The target is an armadillo repeat-containing protein from flowering plants (Mesangiospermae), or possibly one domain of it. Its site is a largely helical surface of alanine, valine and leucine, bordered by charged residues and polar loops.

Target sequence: MKMWSCTDPAVGALRNLVGAVSPDSLVSLGVLPRLVHVLREGSVGAQQAAAAAIYRISSSSDMKRQVGEHGCMPLLVRLLEAKSYGAREVAAQAVASLMSCPPNARDVKKDEKSVPNLVQLLEPSPQNTAKKYAISCLLSLSANKRCKKLMISHGAIGYLKKLSEMDVTGAKRLLEKLERGKLRNLFSRK

Starting minibinder, 66 residues: MSRRDRELVREARAAVRAKVEGDPSLSPREKRRELRYYNVAINAAAEMLEERDRRRGGGRDRDRDR

Predicted complex (target, then binder):
């Protein structure tokens, strides 16, 4: 699947190179600070490459924790705002994966940009390839009442109704979680 | 590194150089900075491929890195 490397030859070549890497914890830990520097300071294209490399090296629980300890979670959350579909997809994929590590999930939960940015990625355009990763992140965050309230206030229900009709994985389940809470205050539904 | 791995690195460097050098919105200073940032990711991947081959080749001599 080439969801983030459409027609850009540089993105494609970088994806091929990064995909050939077999993660090694010692080498990965040594290069991580340099990748984080690019994620913080680079242009969107360079940030996308760094995020892809970070995602590739973060397969183990230990590496996921190390990535979070280097401050990557807020940087990835900000990359979700990119205009590039490829950058948004890689950032969402990385966040979804890294959130399986509880400290990283807490970092995402406390970041006030996380829910708004993830809800924006529910936009049902076919070119938006980040939708499934955004749903995965939001499902994880939906256990938190404040995050659910933010999802609703930023329009997640409207997006999720459309995505459910399109059979997007996880959309119906997330919609049900949000609407169950909303049912308690139904006096203005019609 | 294997011949295939060196080819992947070479292709990534060339494609990134073409992309950055051909971008009219970047000043020469900005182009140098962009290439530097892309090359961090490429060099990281190359290091990981080289270390994998070193371990497979039974490289026990570590003094050359001191």
């Amino acid at each position: 699947m080439k969801m983030w490397s459409c027609t850009d030859p540089a993105v494609g070549a970088l994806r091929n190179l990064v995909g050939a890497v077999s993660p090694d914890s010692l080498v990965s830990l040594g290069v991580l600070p340099r990748l984080v520097h690019v994620l913080r300071e680079g242009s969107v294209g360079a940030q996308q490459a760094a995020a892809a490399a970070i995602y590739r090296i973060s397969s183990s629980s230990d590496m996921k924790r190390q990535v979070g300890e280097h401050g990557c979670m807020p940087l990835l959350v900000r990359l979700l705002e990119a205009k590039s579909y490829g950058a948004r997809e890689v950032a969402a994929q990385a966040v979804a994966s890294l959130m399986s590590c509880p400290p990283n999930a807490r970092d995402v939960k406390k970041d006030e940009k996380s829910v708004p940015n993830l809800v924006q990625l529910l936009e049902p355009s076919p070119q938006n390839t980040a939708k499934k990763y955004a749903i995965s992140c939001l499902l994880s965050l939906s256990a938190n009442k404040r995050c659910k309230k933010l999802m609703i206030s930023h329009g997640a229900i409207g997006y999720l109704k459309k995505l459910s009709e399109m059979d997007v994985t996880g959309a119906k389940r997330l919609l049900e979680k949000l609407e169950r809470g909303k049912l308690r205050n139904l006096f203005s539904r019609k | 590194m294997s011949r295939r791995d060196r080819e992947l690195v070479r292709e990534a460097r060339a494609a990134v150089r073409a992309k950055v050098e051909g971008d009219p919105s970047l000043s020469p200073r900005e182009k140098r900075r962009e290439l530097r940032y892309y090359n961090v990711a490429i060099n990281a991947a190359a290091e990981m491929l080289e270390e994998r081959d070193r371990r497979r080749g039974g490289g026990r001599d570590r003094d050359r890195d001191r």

The binder's first helix lies over target Ala10, Ala13, Leu14 and Leu17, while its second runs from target Ser43 to Asp24. All structures and effects on binding described here come from computation, not experiment. Each variant carries substitutions in the binder and is compared with the parent sequence, the best design up to that point.

## Variant 1

Modeling suggests that glutamine in place of Tyr37, isoleucine in place of Ala44 and aspartate in place of Arg55 greatly reduce affinity. No reliable pose emerges. Arg55 forms a salt bridge with target Asp24, so aspartate may turn attraction into repulsion. The Tyr37 ring, which rests on target Val38 and Ala46, is also lost.

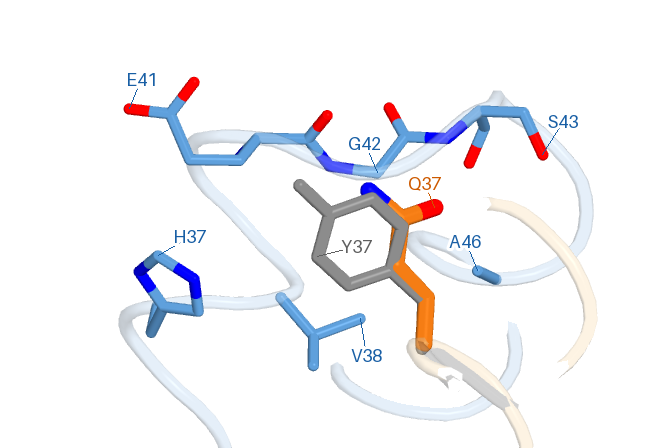
Gln37 (orange) overlaid on Tyr37 (gray), near target Val38, Glu41 and Ala46 (blue). Dashes in these pictures mark polar contacts in a single prediction; the discussion ignores those that don't recur across predictions.

## Variant 2

The predicted outcome of threonine in place of Tyr38, valine in place of Ile42 and methionine in place of Ala44 is weaker binding. The pose is uncertain, but Tyr38 and Ile42 both cover target Leu14 in the parent sequence, and smaller side chains plausibly bury it less well.

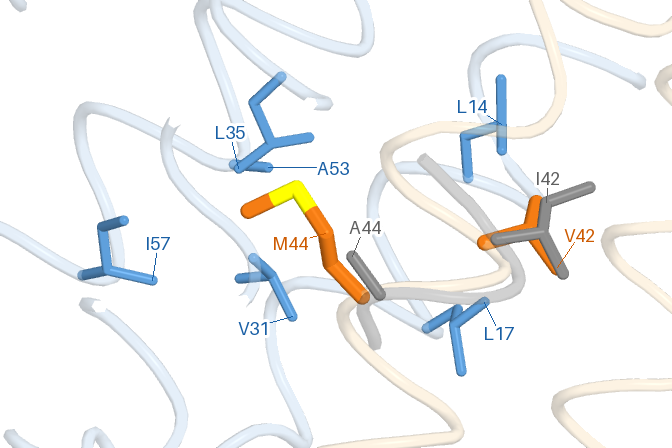
Met44 and Val42 overlaid on the parent pose, near target Leu14, Leu17 and Val31.

## Variant 3

With glutamine in place of Tyr37, valine in place of Ala41 and isoleucine in place of Ala44, computed affinity is far higher. Gln37 trades broad ring packing for hydrogen bonds to target Ser43. Val41 keeps target Ala49 and adds Ala50, while Ile44 extends from target Val31 to Arg34 and Leu35. These branched side chains probably fill space that alanine leaves empty. The contrast with variant 1 points to gaining Val41, keeping Arg55, or both. This becomes the parent sequence.

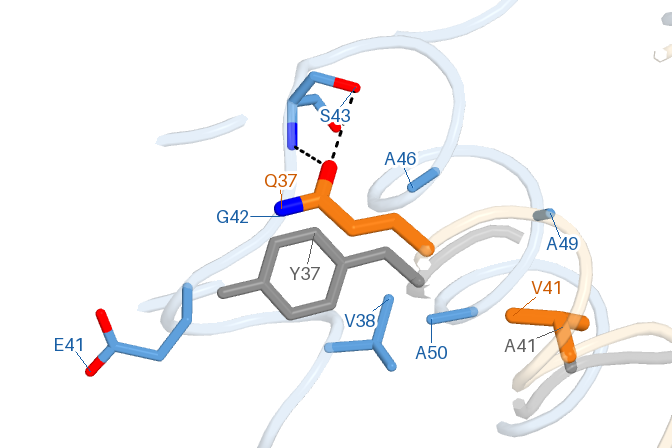
Gln37 and Val41 replacing tyrosine and alanine, near target Ser43, Ala49 and Ala50.

## Variant 4

Modeling indicates a large loss of affinity with methionine in place of Ala15, leucine in place of Val16 and histidine in place of Arg55. The binder cannot be placed reliably. Larger side chains may crowd target Ala10 and Leu14, and mostly neutral histidine is a poor partner for target Asp24.

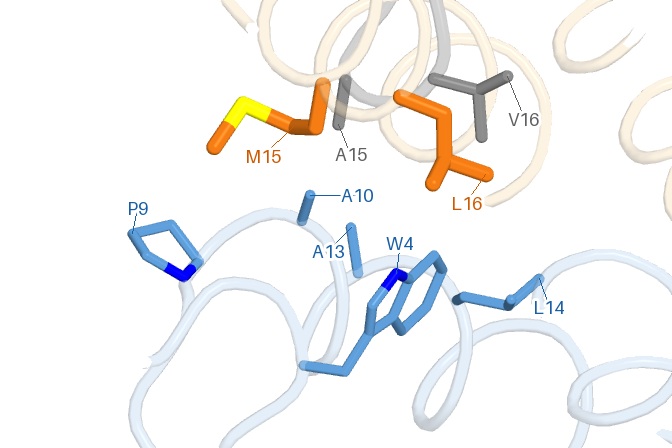
The Met15 and Leu16 substitutions, near target Ala10, Ala13 and Leu14.

## Variant 5

The expected result of alanine in place of Leu8, serine in place of Ala15 and isoleucine in place of Val41 is much weaker binding. The new contacts are uncertain. Alanine probably falls short of target Asn16 and Leu17, which Leu8 reaches, while serine brings a hydroxyl to nonpolar target Ala10.

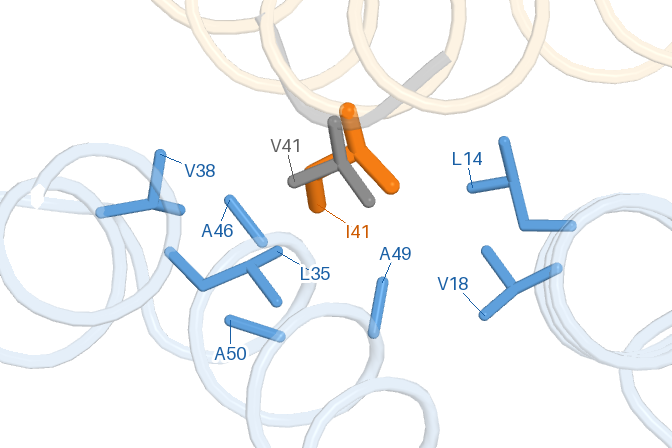
Isoleucine in place of Val41, near target Val38, Ala49 and Ala50.

## Variant 6

With isoleucine in place of Leu8, tyrosine in place of Ala15 and asparagine in place of Tyr38, predicted affinity is far lower. No dependable complex results. Tyrosine may be too bulky beside target Ala10, and small, polar asparagine is unlikely to reproduce the ring's packing against target Leu14, Gly45 and Ala46.

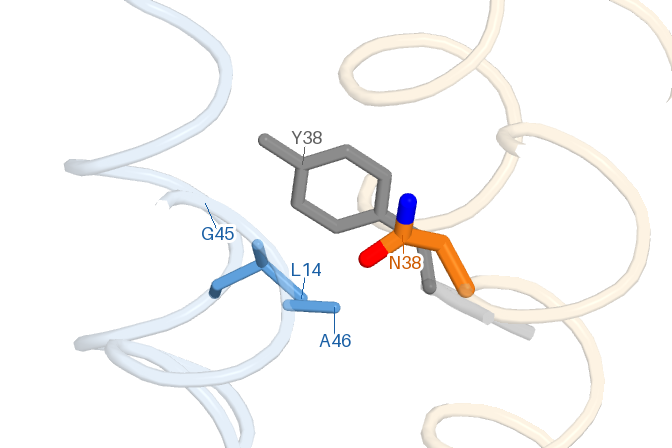
Asn38 overlaid on Tyr38, near target Leu14, Gly45 and Ala46.

## Variant 7

Modeling suggests that tyrosine in place of Ala15, isoleucine in place of Val16 and isoleucine in place of Gln37 sharply reduce affinity. The geometry is unresolved, but an isoleucine side chain cannot make glutamine's hydrogen bonds to target Ser43, and Tyr15 may again cause crowding.

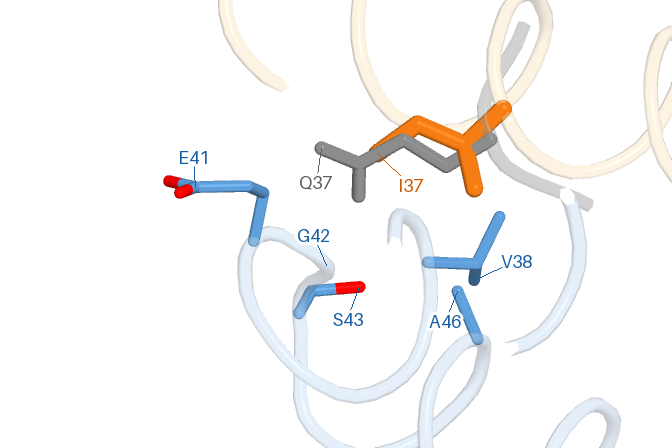
Ile37 overlaid on Gln37, near target Gly42 and Ser43.

## Variant 8

The computed outcome of valine in place of Leu8, leucine in place of Ile44 and arginine in place of Glu47 is a large loss of binding. Although no pose is trustworthy, charge offers an explanation: Glu47 pairs with target Arg34, which another arginine would tend to repel.

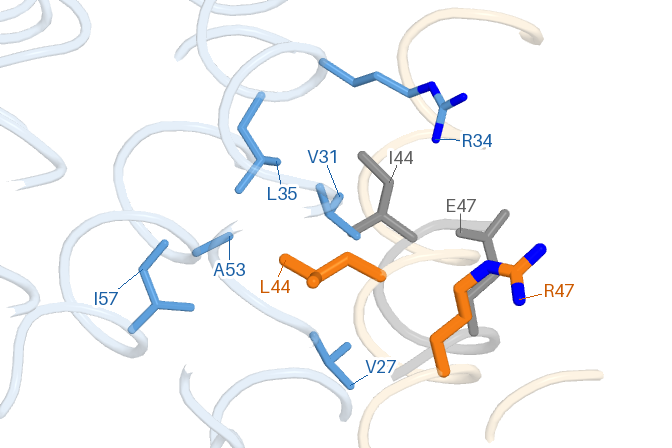
The Leu44 and Arg47 substitutions, near target Val31, Arg34 and Leu35.

## Variant 9

With glutamate in place of Lys19, valine in place of Ala45 and asparagine in place of Arg55, modeled affinity is much lower. The binder's placement is uncertain. Target Asp8 and Asp24 both lose their positive partners, which could mask any effect of valine beside target Leu17.

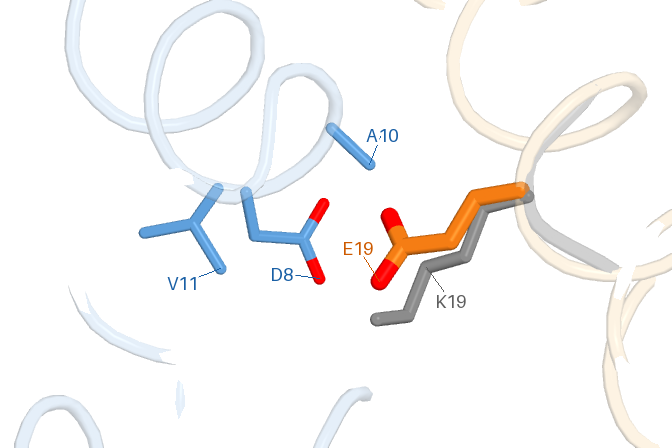
Glu19 overlaid on Lys19, near target Asp8 and Ala10.

## Variant 10

Modeling indicates that the binder loses affinity with arginine in place of Lys19, tyrosine in place of Arg33 and tyrosine in place of Ala45. Arg19 preserves the bridge to target Asp8, and Tyr33 gains a hydrogen bond to the backbone of target Glu41. Tyr45 reaches beyond target Leu17 to Val18, Ala53 and the Ala49 backbone. However, Gln37 loses its bond to the backbone of target Ser43, and Val41 exchanges target Ala50 for Val38. These mixed changes do not clearly explain the loss.

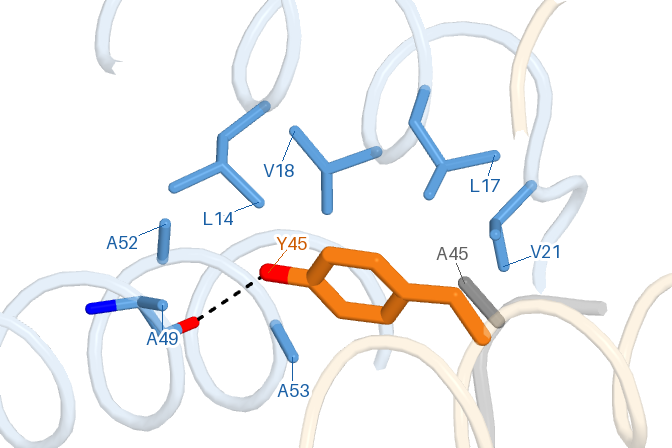
Tyrosine in place of Ala45, near target Leu17, Val18, Ala49 and Ala53.

## Variant 11

The predicted result of leucine in place of Ala12, histidine in place of Lys19 and proline in place of Arg55 is far weaker binding. No convincing pose is found. The bridges to target Asp8 and Asp24 are probably lost, leucine may crowd target Ala13, and proline can disrupt a helix.

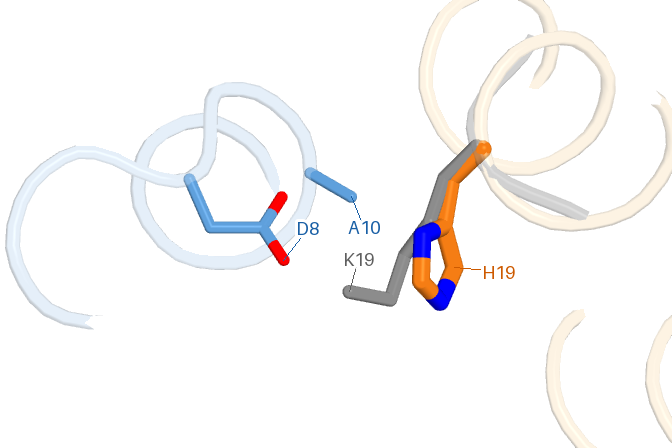
His19 overlaid on Lys19, near target Asp8 and Ala10.

## Variant 12

With isoleucine in place of Val41, valine in place of Ile44 and aspartate in place of Arg55, computed affinity is far lower. Both nonpolar positions keep their partners, but the pose shifts and Leu8 leaves target Leu17. Asp55 sits close to target Asp24, making repulsion at the former salt bridge the likeliest cause.

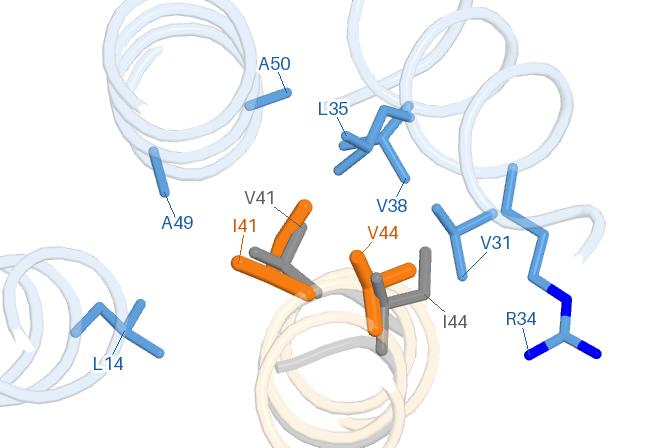
The Ile41 and Val44 substitutions, near target Val31, Leu35, Ala49 and Ala50.

## Variant 13

Modeling suggests a steep fall in affinity with lysine in place of Leu8, asparagine in place of Arg52 and methionine in place of Arg55. The binder shifts, bringing Lys8 against target Leu17 and Ala20. Asn52 lacks arginine's hydrogen bond to target Ser22, Met55 finds no stable partner, and Met48 leaves target Val27. This end of the second helix appears to lose its anchoring.

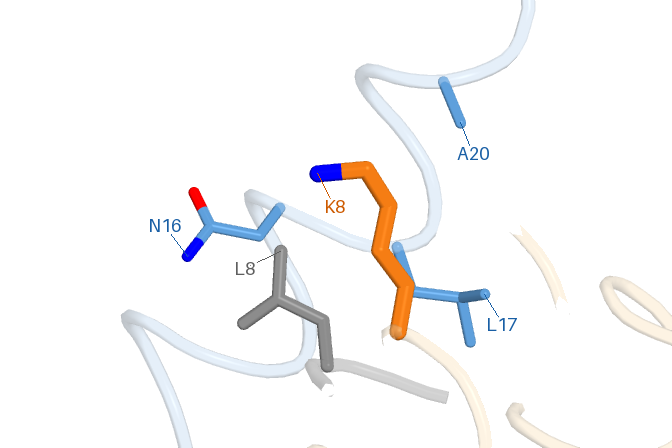
Lysine in place of Leu8, near target Asn16, Leu17 and Ala20.

## Variant 14

The expected outcome of alanine in place of Leu8, glutamate in place of Lys19 and leucine in place of Ile44 is a large loss of binding. The complex is poorly defined. Repulsion from target Asp8 and reduced cover over target Leu17 could both contribute.

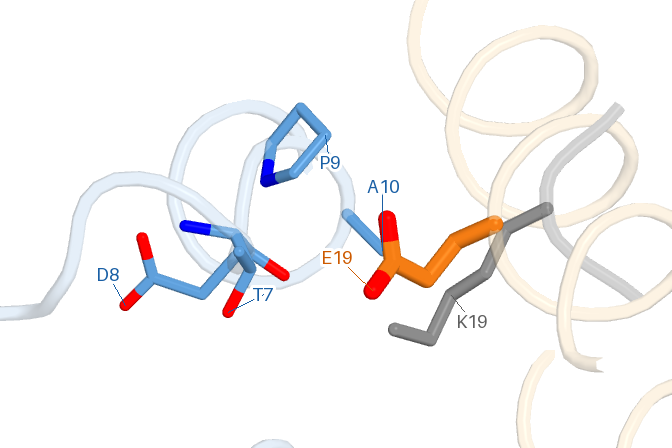
Glutamate in place of Lys19, near target Asp8 and Ala10.

## Variant 15

With glutamate in place of Pro28, leucine in place of Val40 and leucine in place of Ala45, predicted affinity is higher. Leu45 adds target Val18 and Val21 to alanine's contact with Leu17. Leu40 stays on target Val38, now joined by Val41, although Ala12 loses target Leu17. Position 28 makes no lasting contact before or after. Fuller nonpolar burial by Leu45 is a plausible cause, though its contribution is not isolated. All three substitutions enter the parent sequence.

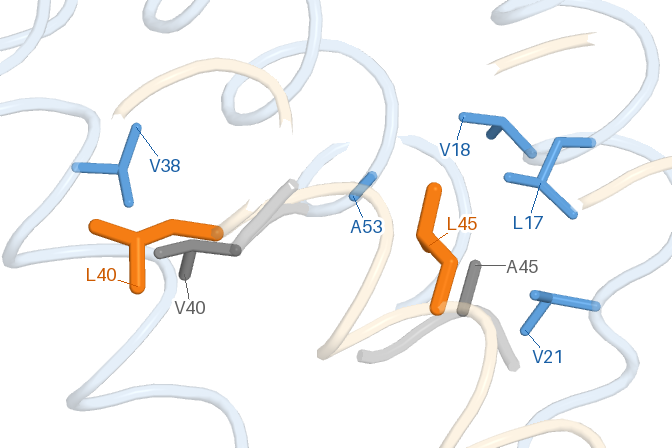
The Leu45 and Leu40 substitutions, near target Leu17, Val18, Val21 and Val38.

## Variant 16

Modeling indicates that valine in place of Ala12, asparagine in place of Glu34 and lysine in place of Leu49 greatly reduce affinity. The binder adopts a different pose. Position 12 moves from target Ala13 to Val21 and Leu29, position 34 loses its hydrogen bond to target Ser43, and position 49 moves from target Ala20 and Val21 to Ser28 and Leu29. Lysine's charge may be ill suited to the nonpolar patch that leucine occupies.

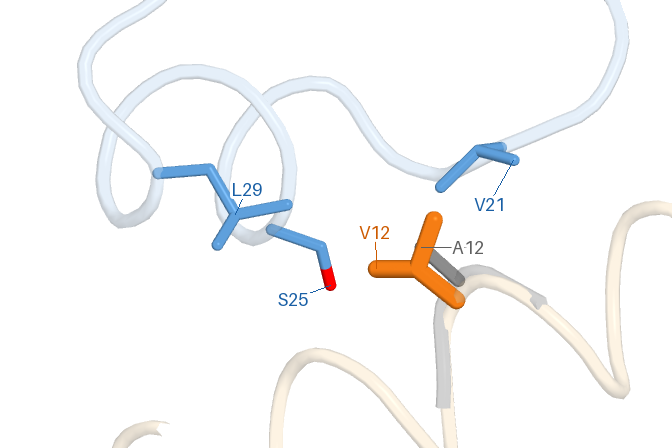
Val12 with Ala12 overlaid, near target Val21, Ser25 and Leu29.

## What the target favors

The best design is variant 15, which combines Glu28, Gln37, Leu40, Val41, Ile44 and Leu45 and is predicted to bind far better than the starting sequence.

Final sequence: MSRRDRELVREARAAVRAKVEGDPSLSEREKRRELRQYNLVINILAEMLEERDRRRGGGRDRDRDR

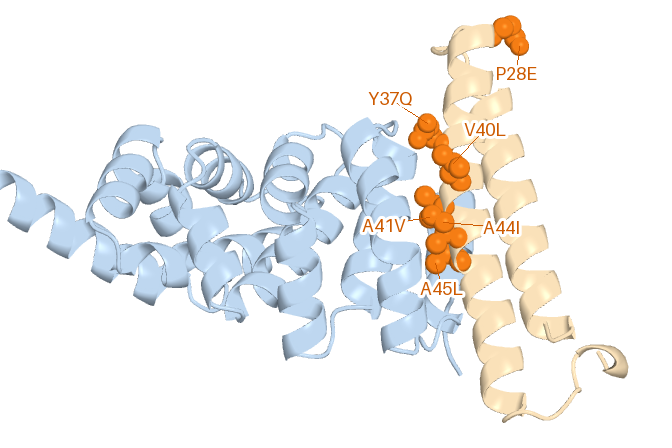
The final complex, with the target pale blue, the binder pale orange and substituted side chains as orange spheres.

The predictions favor medium-sized aliphatic side chains along the binder's second helix: Leu40 and Val41 around target Val38, Ile44 against target Val31 and Leu35, and Leu45 over target Leu17, Val18 and Val21. Binder Tyr38, Ile42, Met48 and Leu49 complete this face, with polar Glu34 and Gln37 beside the target's Gly42–Ser43 loop. On the first helix, they favor keeping Leu8 and Val16 alongside the small Ala12 and Ala15.

Around this core, the favored design matches charges: binder Lys19, Glu47 and Arg55 pair with target Asp8, Arg34 and Asp24, respectively, while binder Arg52 hydrogen-bonds to the backbone of target Ala20. The predictions argue against removing or reversing these charges, enlarging binder positions 12 and 15, shrinking Tyr38, or placing a charge at position 49. Because every variant changes three residues together, each positional preference remains an inference.